The target is a phage antirepressor N-terminal domain-containing protein from Bacillaceae: MTKQTIVDVPEQKVVAVEKQLVNFNGAEIMAVKANDEKIYVGVKWVCKGIGLSADQMRNERRKIQSDLVLNKGGSNLTLPTNSGIQEVLCIELNYLPLWLAKISITPNMRSNQ

The starting binder is a nanobody, numbered sequentially along its chain: QVQLQESGGGLVQAGGSLRLSCAVSGSIFRIYYMGWYRQAPGKQREFVASILGVSSTDYRDSVKGRFTISRDNAKNTVYLQMNSLKPEDTAVYYCNALVSIGRSPFNVKKYWGQGTQVTVSS

A model of the two together, with the target as the first chain:
């Protein structure tokens, strides 16, 4: 049973408007400026850059979406990829150091910050 | 009220060239993305090329060096210059656009064109 049948709030979407590559701790990662004027980085590209496995990347995506602090910086952005435009989980650049500090260490992970 | 209209498709011999156009019309605030996709019979639609904003381009690997996407911001039109065409490029080519409507940069919608046939004979 719906409690309110008339909810006409336009869905707002955060989309990339400009691409740029940034250096972060010696790695080059893709960043985008979005239509909210914030800078975001793609979670999967950060994970690949630090050597996480597919399972580790899946765990980090869940953590970003569920952590009470990190989820404030996490957003699904619409951006172009080599397979076309996709919704991609991103994190605001300002939250990146906090997220990286929370990444679980495994034997296969590259040694960096 | 937002419409995408493709043009420029047709029949061409292998090695030839075609230029596709896609014009966006209607009440729009900003165009964030324009792209080209294609679909051959019995296959899934696949990405071909895109432009983010005015200059950030991406290409499917199989078309790099042969196809060039460009945008005329004054006309809200994207072009796909297709050179050195091969029979495997035969498909219906679709454009799409990611645009904001109204006065909000956040009211973002995706629109597709109707498609234009490209046939490359050997």
């Amino acid at each position: 049973m719906t409690k309110q049948t008339i909810v006409d709030v336009p869905e707002q979407k955060v989309v990339a408007v400009e691409k740029q590559l940034v250096n972060f701790n010696g790695a080059e990662i893709m960043a985008v400026k979005a239509n909210d004027e914030k800078i975001y980085v793609g979670v999967k590209w950060v994970c690949k850059g630090i050597g996480l496995s597919a399972d580790q990347m899946r765990n980090e995506r869940r953590k970003i979406q569920s952590d009470l602090v990190l989820n404030k910086g996490g957003s699904n952005l619409t951006l172009p990829t080599n397979s076309g435009i996709q919704e991609v989980l991103c994190i605001e650049l300002n939250y990146l150091p906090l997220w990286l500090a929370k990444i679980s260490i495994t034997p296969n992970m590259r040694s960096n910050q | 009220q937002v419409q995408l209209q493709e043009s420029g498709g047709g029949l061409v011999q292998a090695g030839g060239s075609l230029r596709l156009s896609c014009a966006v019309s209607g009440s729009i605030f900003r165009i964030y993305y324009m792209g080209w996709y294609r679909q051959a019979p019995g296959k899934q639609r696949e990405f071909v090329a895109s432009i983010l904003g005015v200059s950030s381009t991406d290409y499917r690997d199989s078309v790099k060096g042969r196809f060039t996407i460009s945008r005329d911001n004054a006309k809200n039109t994207v072009y796909l210059q297709m050179n050195s065409l091969k029979p495997e490029d035969t498909a219906v080519y679709y454009c799409n656009a990611l645009v904001s409507i109204g006065r909000s940069p956040f009211n973002v919608k995706k629109y597709w064109g109707q498609g234009t046939q490209v046939t490359v004979s050997s």

The site combines strands and loops. The binder's CDR3 meets target Gln12, Lys13, Val15, Asn35 and Asp36, while CDR2 lies against the stretch from Ala16 to Lys19. CDR1 and the framework help cover a loop running from target Pro80 toward Ile85. All structures here, and all verdicts on whether a change helps, hurts or leaves binding alone, come from computation rather than experiment. Each mutant is built on and compared with the best design so far, the template.

## Position 58

What happens on changing the binder's aspartate 58 to tyrosine, in CDR2, where it forms a salt bridge with target Lys19? The mutant is a better predicted binder and becomes the template. Tyr58 lies against target Pro80, Thr81 and Asn82, and the neighboring binder Tyr59 gains a backbone hydrogen bond to Asn82. A broad ring covering this loop seems to be worth more than the charge pair.

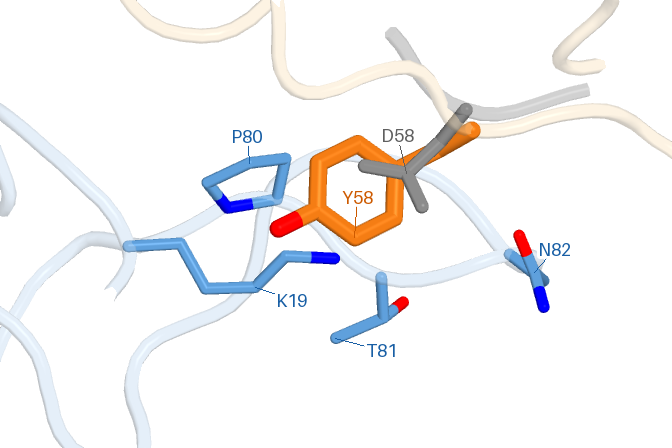
Aspartate 58 to tyrosine near target Lys19, Pro80, Thr81 and Asn82, with the old side chain gray, the new one orange and target residues blue. The close-ups each come from a single predicted structure, whose polar contacts are dashed; a bond that most other predictions lack is treated as absent in the text.

## Positions 30, 52 and 108

How about arginine 30 to serine, leucine 52 to tyrosine and valine 108 to isoleucine? Arg30 in CDR1 has no stable partner, Leu52 in CDR2 nestles against target Ala16, Val17, Glu18 and Pro80, and Val108 in CDR3 touches target Lys13 and Val15. This mutant comes out behind in the prediction, with no reliable placement on the target. Tyrosine may fit Leu52's niche poorly, but the changes cannot be separated.

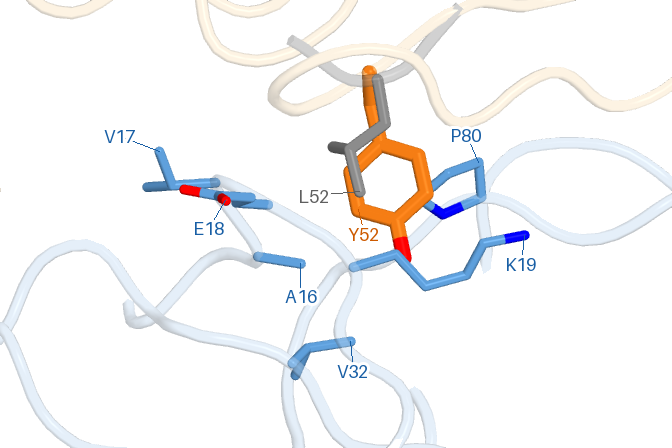
Leucine 52 to tyrosine, with target Ala16, Val17, Glu18 and Pro80.

## Positions 33, 56 and 106

Next, what of tyrosine 33 to phenylalanine, serine 56 to glutamine and phenylalanine 106 to leucine? Tyr33 in CDR1 rests on target Pro80 and Ile85, Ser56 on Lys19, and Phe106 on Gln12, Asn35 and Asp36. The combination is computed to be strongly unfavorable. Its binding geometry is uncertain, so no contact identifies the cause.

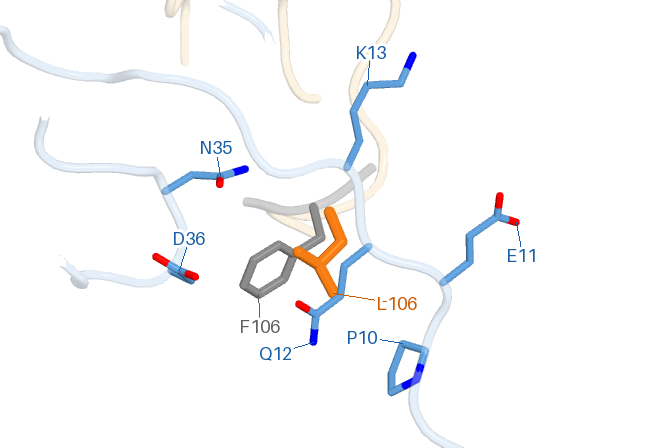
Phenylalanine 106 to leucine, with target Gln12, Asn35 and Asp36.

## Positions 59, 106 and 108

What follows from tyrosine 59 to histidine, phenylalanine 106 to valine and valine 108 to phenylalanine? Tyr59 holds target Asn82 through its backbone, Phe106 meets Gln12, Asn35 and Asp36, and Val108 meets Lys13 and Val15. The result is a much poorer predicted binder, without a dependable docked structure. Swapping large and small side chains may upset the fit of CDR3, though His59 could also contribute.

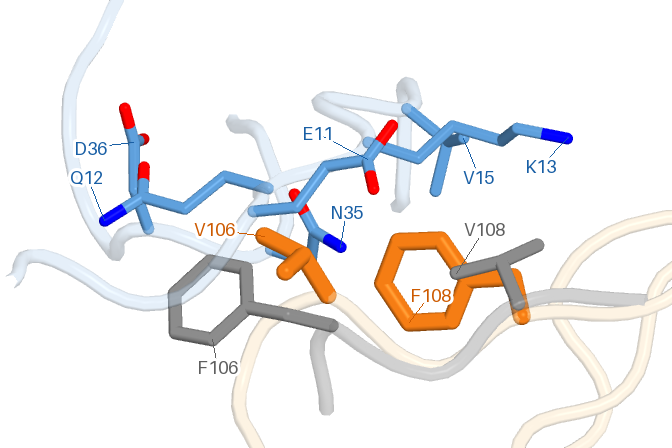
Valine 108 to phenylalanine and phenylalanine 106 to valine, with target Gln12, Lys13, Val15 and Asp36.

## Positions 33, 52 and 98

How does the binder respond to tyrosine 33 to glutamate, leucine 52 to asparagine and leucine 98 to glutamate? Tyr33 and Leu52 both touch target Pro80, while Leu98 in CDR3 touches Val15, Thr78 and Ile85. The mutant falls far behind in the prediction and cannot be placed with confidence. Polar and charged groups probably pay too much to shed water against this largely nonpolar surface.

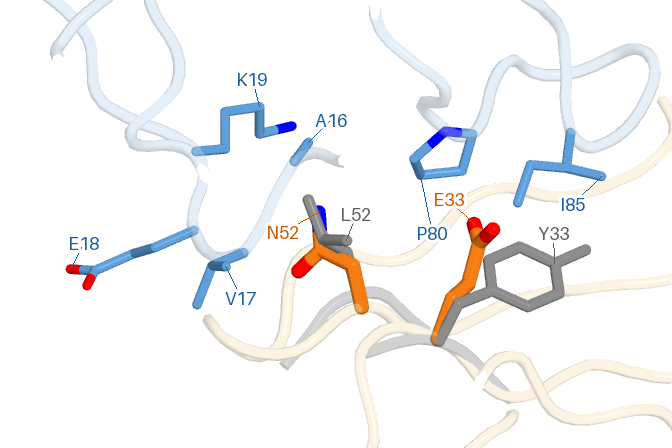
Leucine 52 to asparagine and tyrosine 33 to glutamate, with target Val17, Pro80 and Ile85.

## Position 110

What does lysine 110 to glutamate do, given that this CDR3 residue only grazes target Ile85? The charge reversal is computed to be very unfavorable, and no trustworthy complex emerges. So faint a contact does not explain the loss.

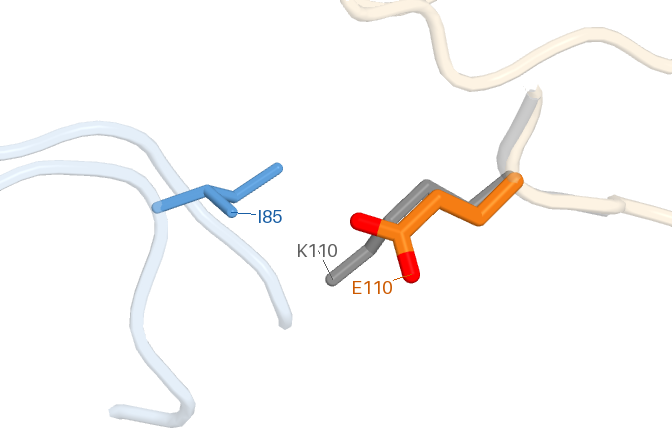
Lysine 110 to glutamate, with target Ile85.

## Positions 56, 106 and 110

And if lysine 110 to glutamate comes with serine 56 to aspartate and phenylalanine 106 to arginine? Lys110 skims target Ile85, Ser56 touches Lys19, and Phe106 touches Gln12, Asn35 and Asp36. This mutant comes out ahead in the prediction, and all three changes enter the template.

Asp56 hydrogen bonds to the backbone of target Lys19. Arg106 lies against Asp36 and makes a backbone-to-backbone hydrogen bond with Lys13, while Glu110 still just brushes Ile85 and binder Val108 loses its contact with Lys13. The new charges at 56 and 106 complement their target neighbors, which may explain the gain, though neither is tested alone. The effect of Glu110 evidently depends on its company.

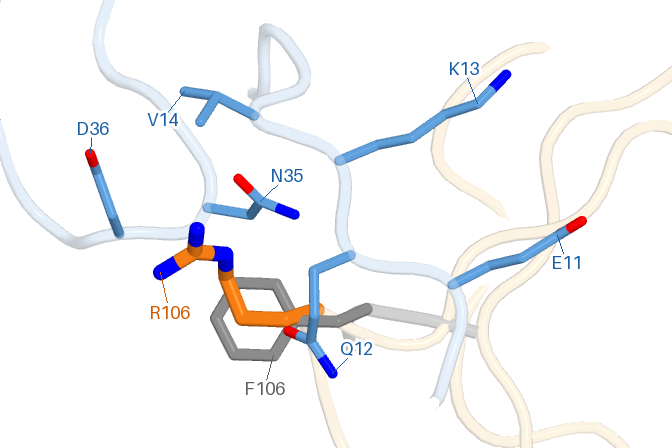
Phenylalanine 106 to arginine, with target Gln12, Lys13, Asn35 and Asp36.

## Positions 98 and 107

Within CDR3, what comes of leucine 98 to proline and asparagine 107 to threonine? Leu98 now touches target Ile85, and Asn107 makes only glancing contact with Glu11 and Gln12. The pair yields a far better predicted binder and is carried forward.

Thr107 hydrogen bonds to target Gln12, whereas Pro98 has no lasting target contact. Elsewhere, binder Arg30 gains a salt bridge with Glu37 and Tyr33 reaches Val15 and Thr78, although Phe47 loses Ser83. Proline restricts the backbone and may help seat the loops, but the credit belongs to the pair.

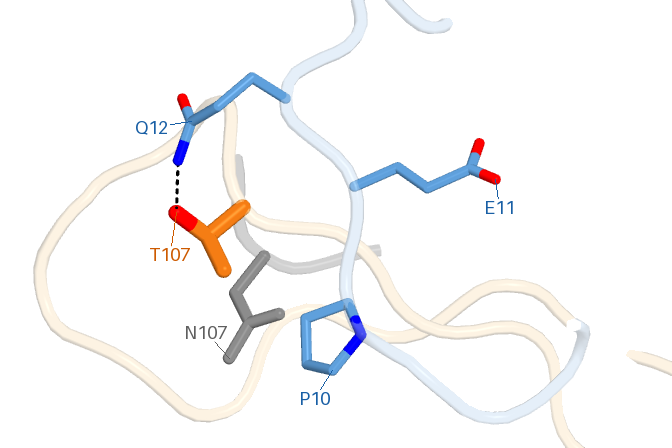
Asparagine 107 to threonine, with target Pro10, Glu11 and Gln12.

## Positions 101 and 105

What about isoleucine 101 to leucine and proline 105 to glycine, also in CDR3? Ile101 has no regular target partner, and the backbone of Pro105 hydrogen bonds to target Asn35. The changes are computed to be unfavorable. Gly105 keeps that bond and Leu101 still finds no partner, so the contacts offer no explanation. Glycine may make the loop floppier and costlier to order.

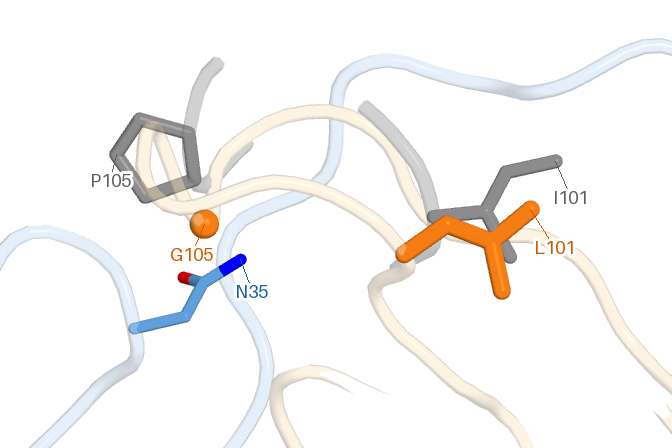
Proline 105 to glycine and isoleucine 101 to leucine, with target Asn35.

## Position 52

How does leucine 52 to phenylalanine fare alone, at the spot bounded by target Ala16, Val17, Glu18 and Pro80? It comes out far behind in the prediction. Phe52 touches the same residues, and binder Asp56 gains a salt bridge with Lys19 while Phe47 regains Ser83. However, Arg30 loses its bridge to target Glu37. The ring may shift the binder, suggesting that shape matters here as well as hydrophobicity.

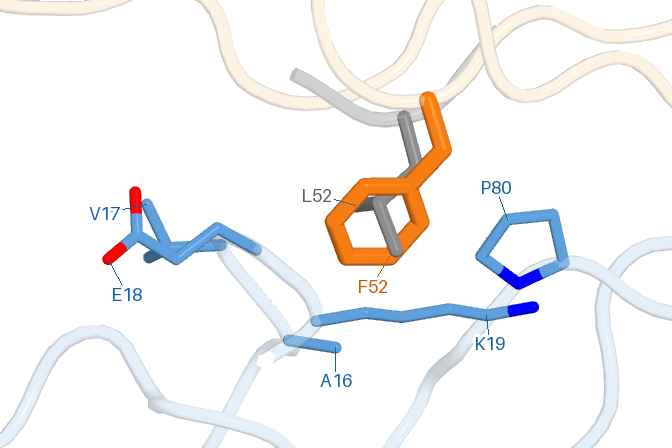
Leucine 52 to phenylalanine, with target Ala16, Val17, Glu18 and Pro80.

## Positions 54 and 55

What is the effect of valine 54 to arginine and serine 55 to aspartate, at CDR2 positions with no persistent target contact? Predicted binding is about the same, and the template stays. Neither new residue engages the target, which probably explains the tolerance.

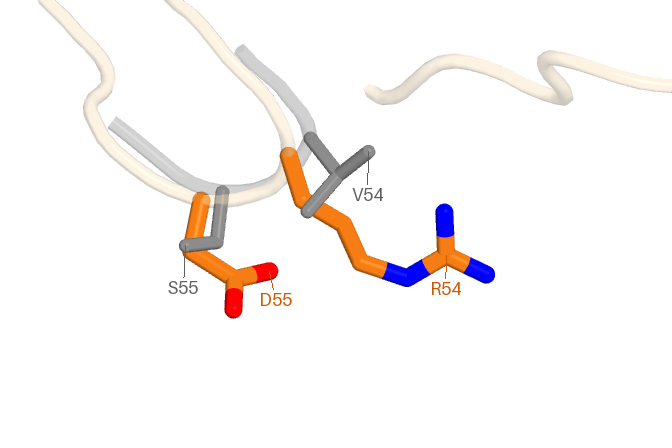
Valine 54 to arginine and serine 55 to aspartate, with no target residue near enough to draw.

## Positions 32 and 53

Where do tyrosine 32 to tryptophan and glycine 53 to phenylalanine lead? Tyr32 in CDR1 covers target Val15, Val17 and Asn35, and Gly53 in CDR2 lightly meets Val17. The mutant is a far poorer predicted binder, and its position on the target is unresolved. Both changes add bulk near Val17, so crowding is plausible.

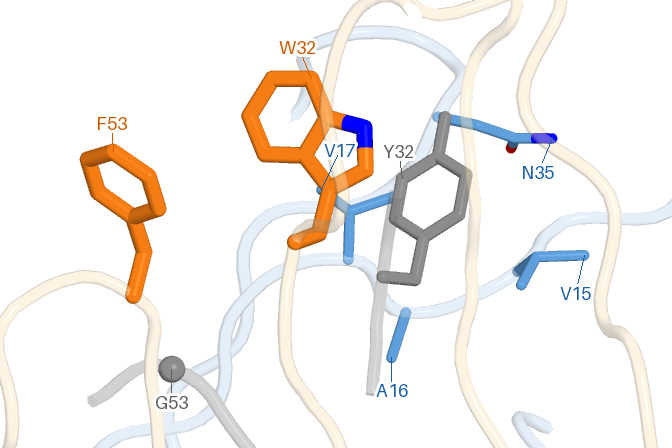
Tyrosine 32 to tryptophan and glycine 53 to phenylalanine, with target Val15, Val17 and Asn35.

## Position 54

What does valine 54 to arginine do by itself, at a position that stays clear of the target? The prediction is essentially level, and the change is not kept. Arg54 again finds no partner, and a contact picked up between binder Arg106 and target Asp36 brings no evident benefit.

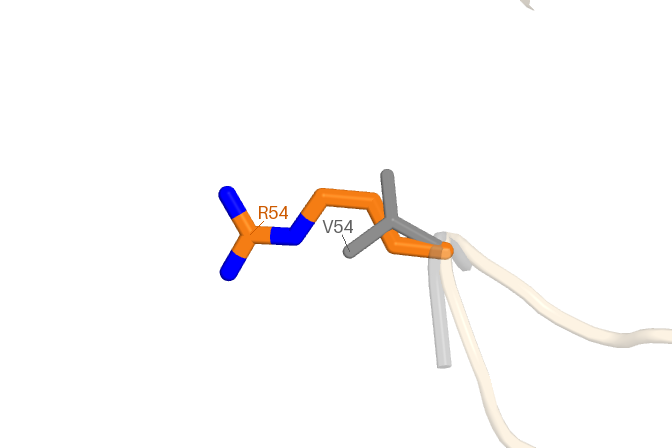
Valine 54 to arginine, with no target residue within drawing range.

## Positions 108 and 109

How do valine 108 to tyrosine and lysine 109 to histidine compare with the template? Val108 now touches target Lys13 and Val15 and bonds backbone to backbone with Glu11, while Lys109 lies along Asp8 and Pro10. The pair is computed to be roughly neutral and is not adopted.

Tyr108 keeps Lys13 and Val15 but not the backbone bond, and His109 disengages. Binder Glu110 loses a salt bridge with target Lys13 and Tyr58 loses contact with Asn82, while Arg30 reaches Val17. The contacts do not show why these losses cost so little.

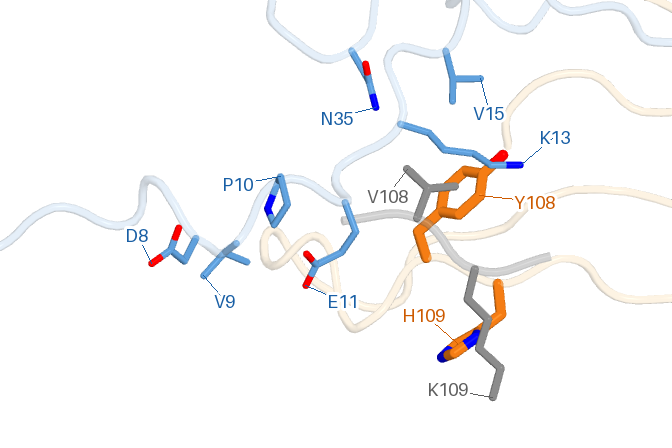
Valine 108 to tyrosine and lysine 109 to histidine, with target Asp8, Pro10, Glu11, Lys13 and Val15.

## Positions 52, 108 and 109

What results from leucine 52 to lysine, valine 108 to isoleucine and lysine 109 to leucine? Leu52 sits between target Pro80 and Ala16 to Glu18, Val108 meets Glu11, Lys13 and Val15, and Lys109 meets Asp8 and Pro10. The mutant lands well behind in the prediction, lacking any convincing binding arrangement. A charge in Leu52's niche is a reasonable suspect, though it is not isolated.

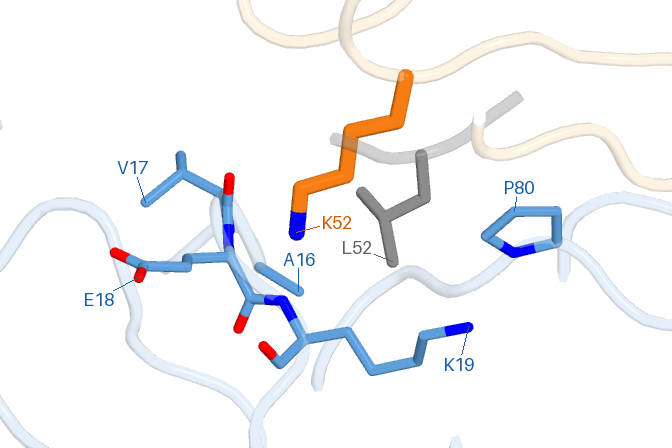
Leucine 52 to lysine, with target Ala16, Val17, Glu18 and Pro80.

## Positions 56 and 58

In CDR2, what of aspartate 56 to leucine and tyrosine 58 to tryptophan? Asp56 touches target Lys19, and Tyr58 now hydrogen bonds to that lysine while covering Pro80, Thr81 and Asn82. Together they are computed to be highly unfavorable, and the model cannot settle on a complex. Removing both the carboxylate and the hydroxyl may leave Lys19 without a good partner.

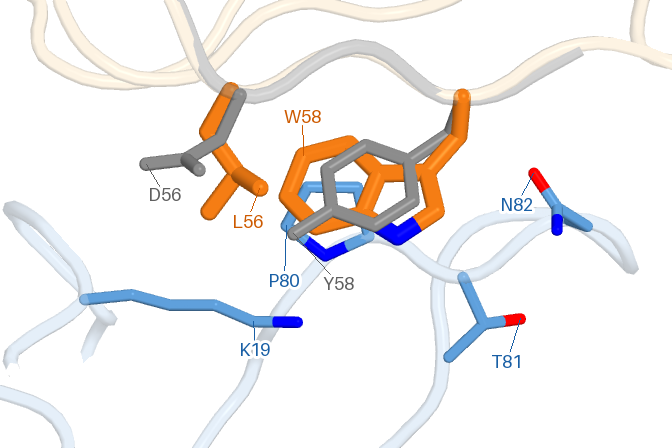
Tyrosine 58 to tryptophan and aspartate 56 to leucine, with target Lys19, Pro80, Thr81 and Asn82.

## Positions 58 and 104

What happens with tyrosine 58 to asparagine and serine 104 to proline? Tyr58 links target Lys19 to the Pro80 loop, and Ser104 in CDR3 just brushes Gln12. This is a much poorer predicted binder. Asn58 keeps Thr81 and Asn82 but loses Pro80 and the bond to Lys19, although binder Asp56 gains a salt bridge there. Pro104 still grazes Gln12. Losing the ring fits the earlier result at 58, but proline could also strain CDR3.

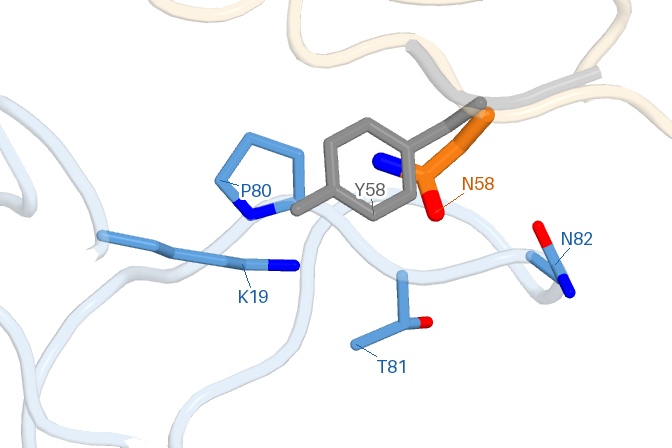
Tyrosine 58 to asparagine, with target Lys19, Pro80, Thr81 and Asn82.

## What the target wants

The best design carries Asp56, Tyr58, Pro98, Arg106, Thr107 and Glu110. It is a far better predicted binder than the start, with a moderately confident modelled interface: QVQLQESGGGLVQAGGSLRLSCAVSGSIFRIYYMGWYRQAPGKQREFVASILGVSDTYYRDSVKGRFTISRDNAKNTVYLQMNSLKPEDTAVYYCNAPVSIGRSPRTVKEYWGQGTQVTVSS

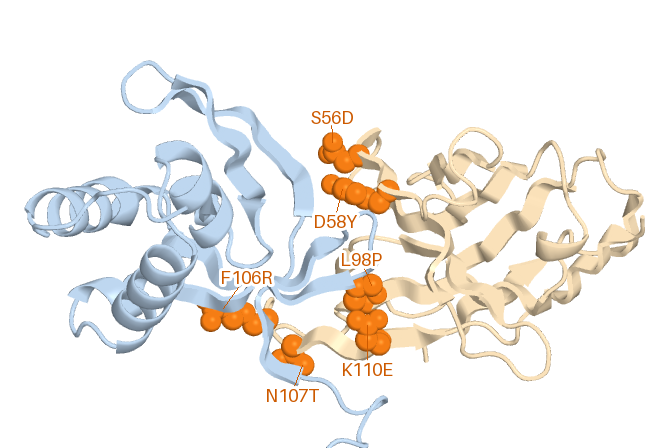
The final complex, with the target pale blue, the binder pale orange and the changed side chains as orange spheres.

The predictions favor a nonpolar center, with binder Tyr32, Tyr33 and Leu52 covering target Val15, Val17, Pro80 and Ile85. Leucine outperforms phenylalanine at 52, and no mutant replacing it does well. The clearest single gain is tyrosine at 58, whose ring covers the Pro80 loop and whose hydroxyl can reach Lys19.

Around that center, they favor complementary polar groups: binder Asp56 by target Lys19, Arg30 with Glu37, Thr107 with Gln12, Arg106 with Asp36 despite nearby Lys38, and Glu110 with Lys13. Prolines at 98 and 105 may help shape CDR3. This support comes from combinations, and Glu110 alone is strongly disfavored. Positions 54 and 55 appear tolerant. The predictions argue against charges in the nonpolar center, extra bulk near target Val17, and stripping Lys19 of its polar partners.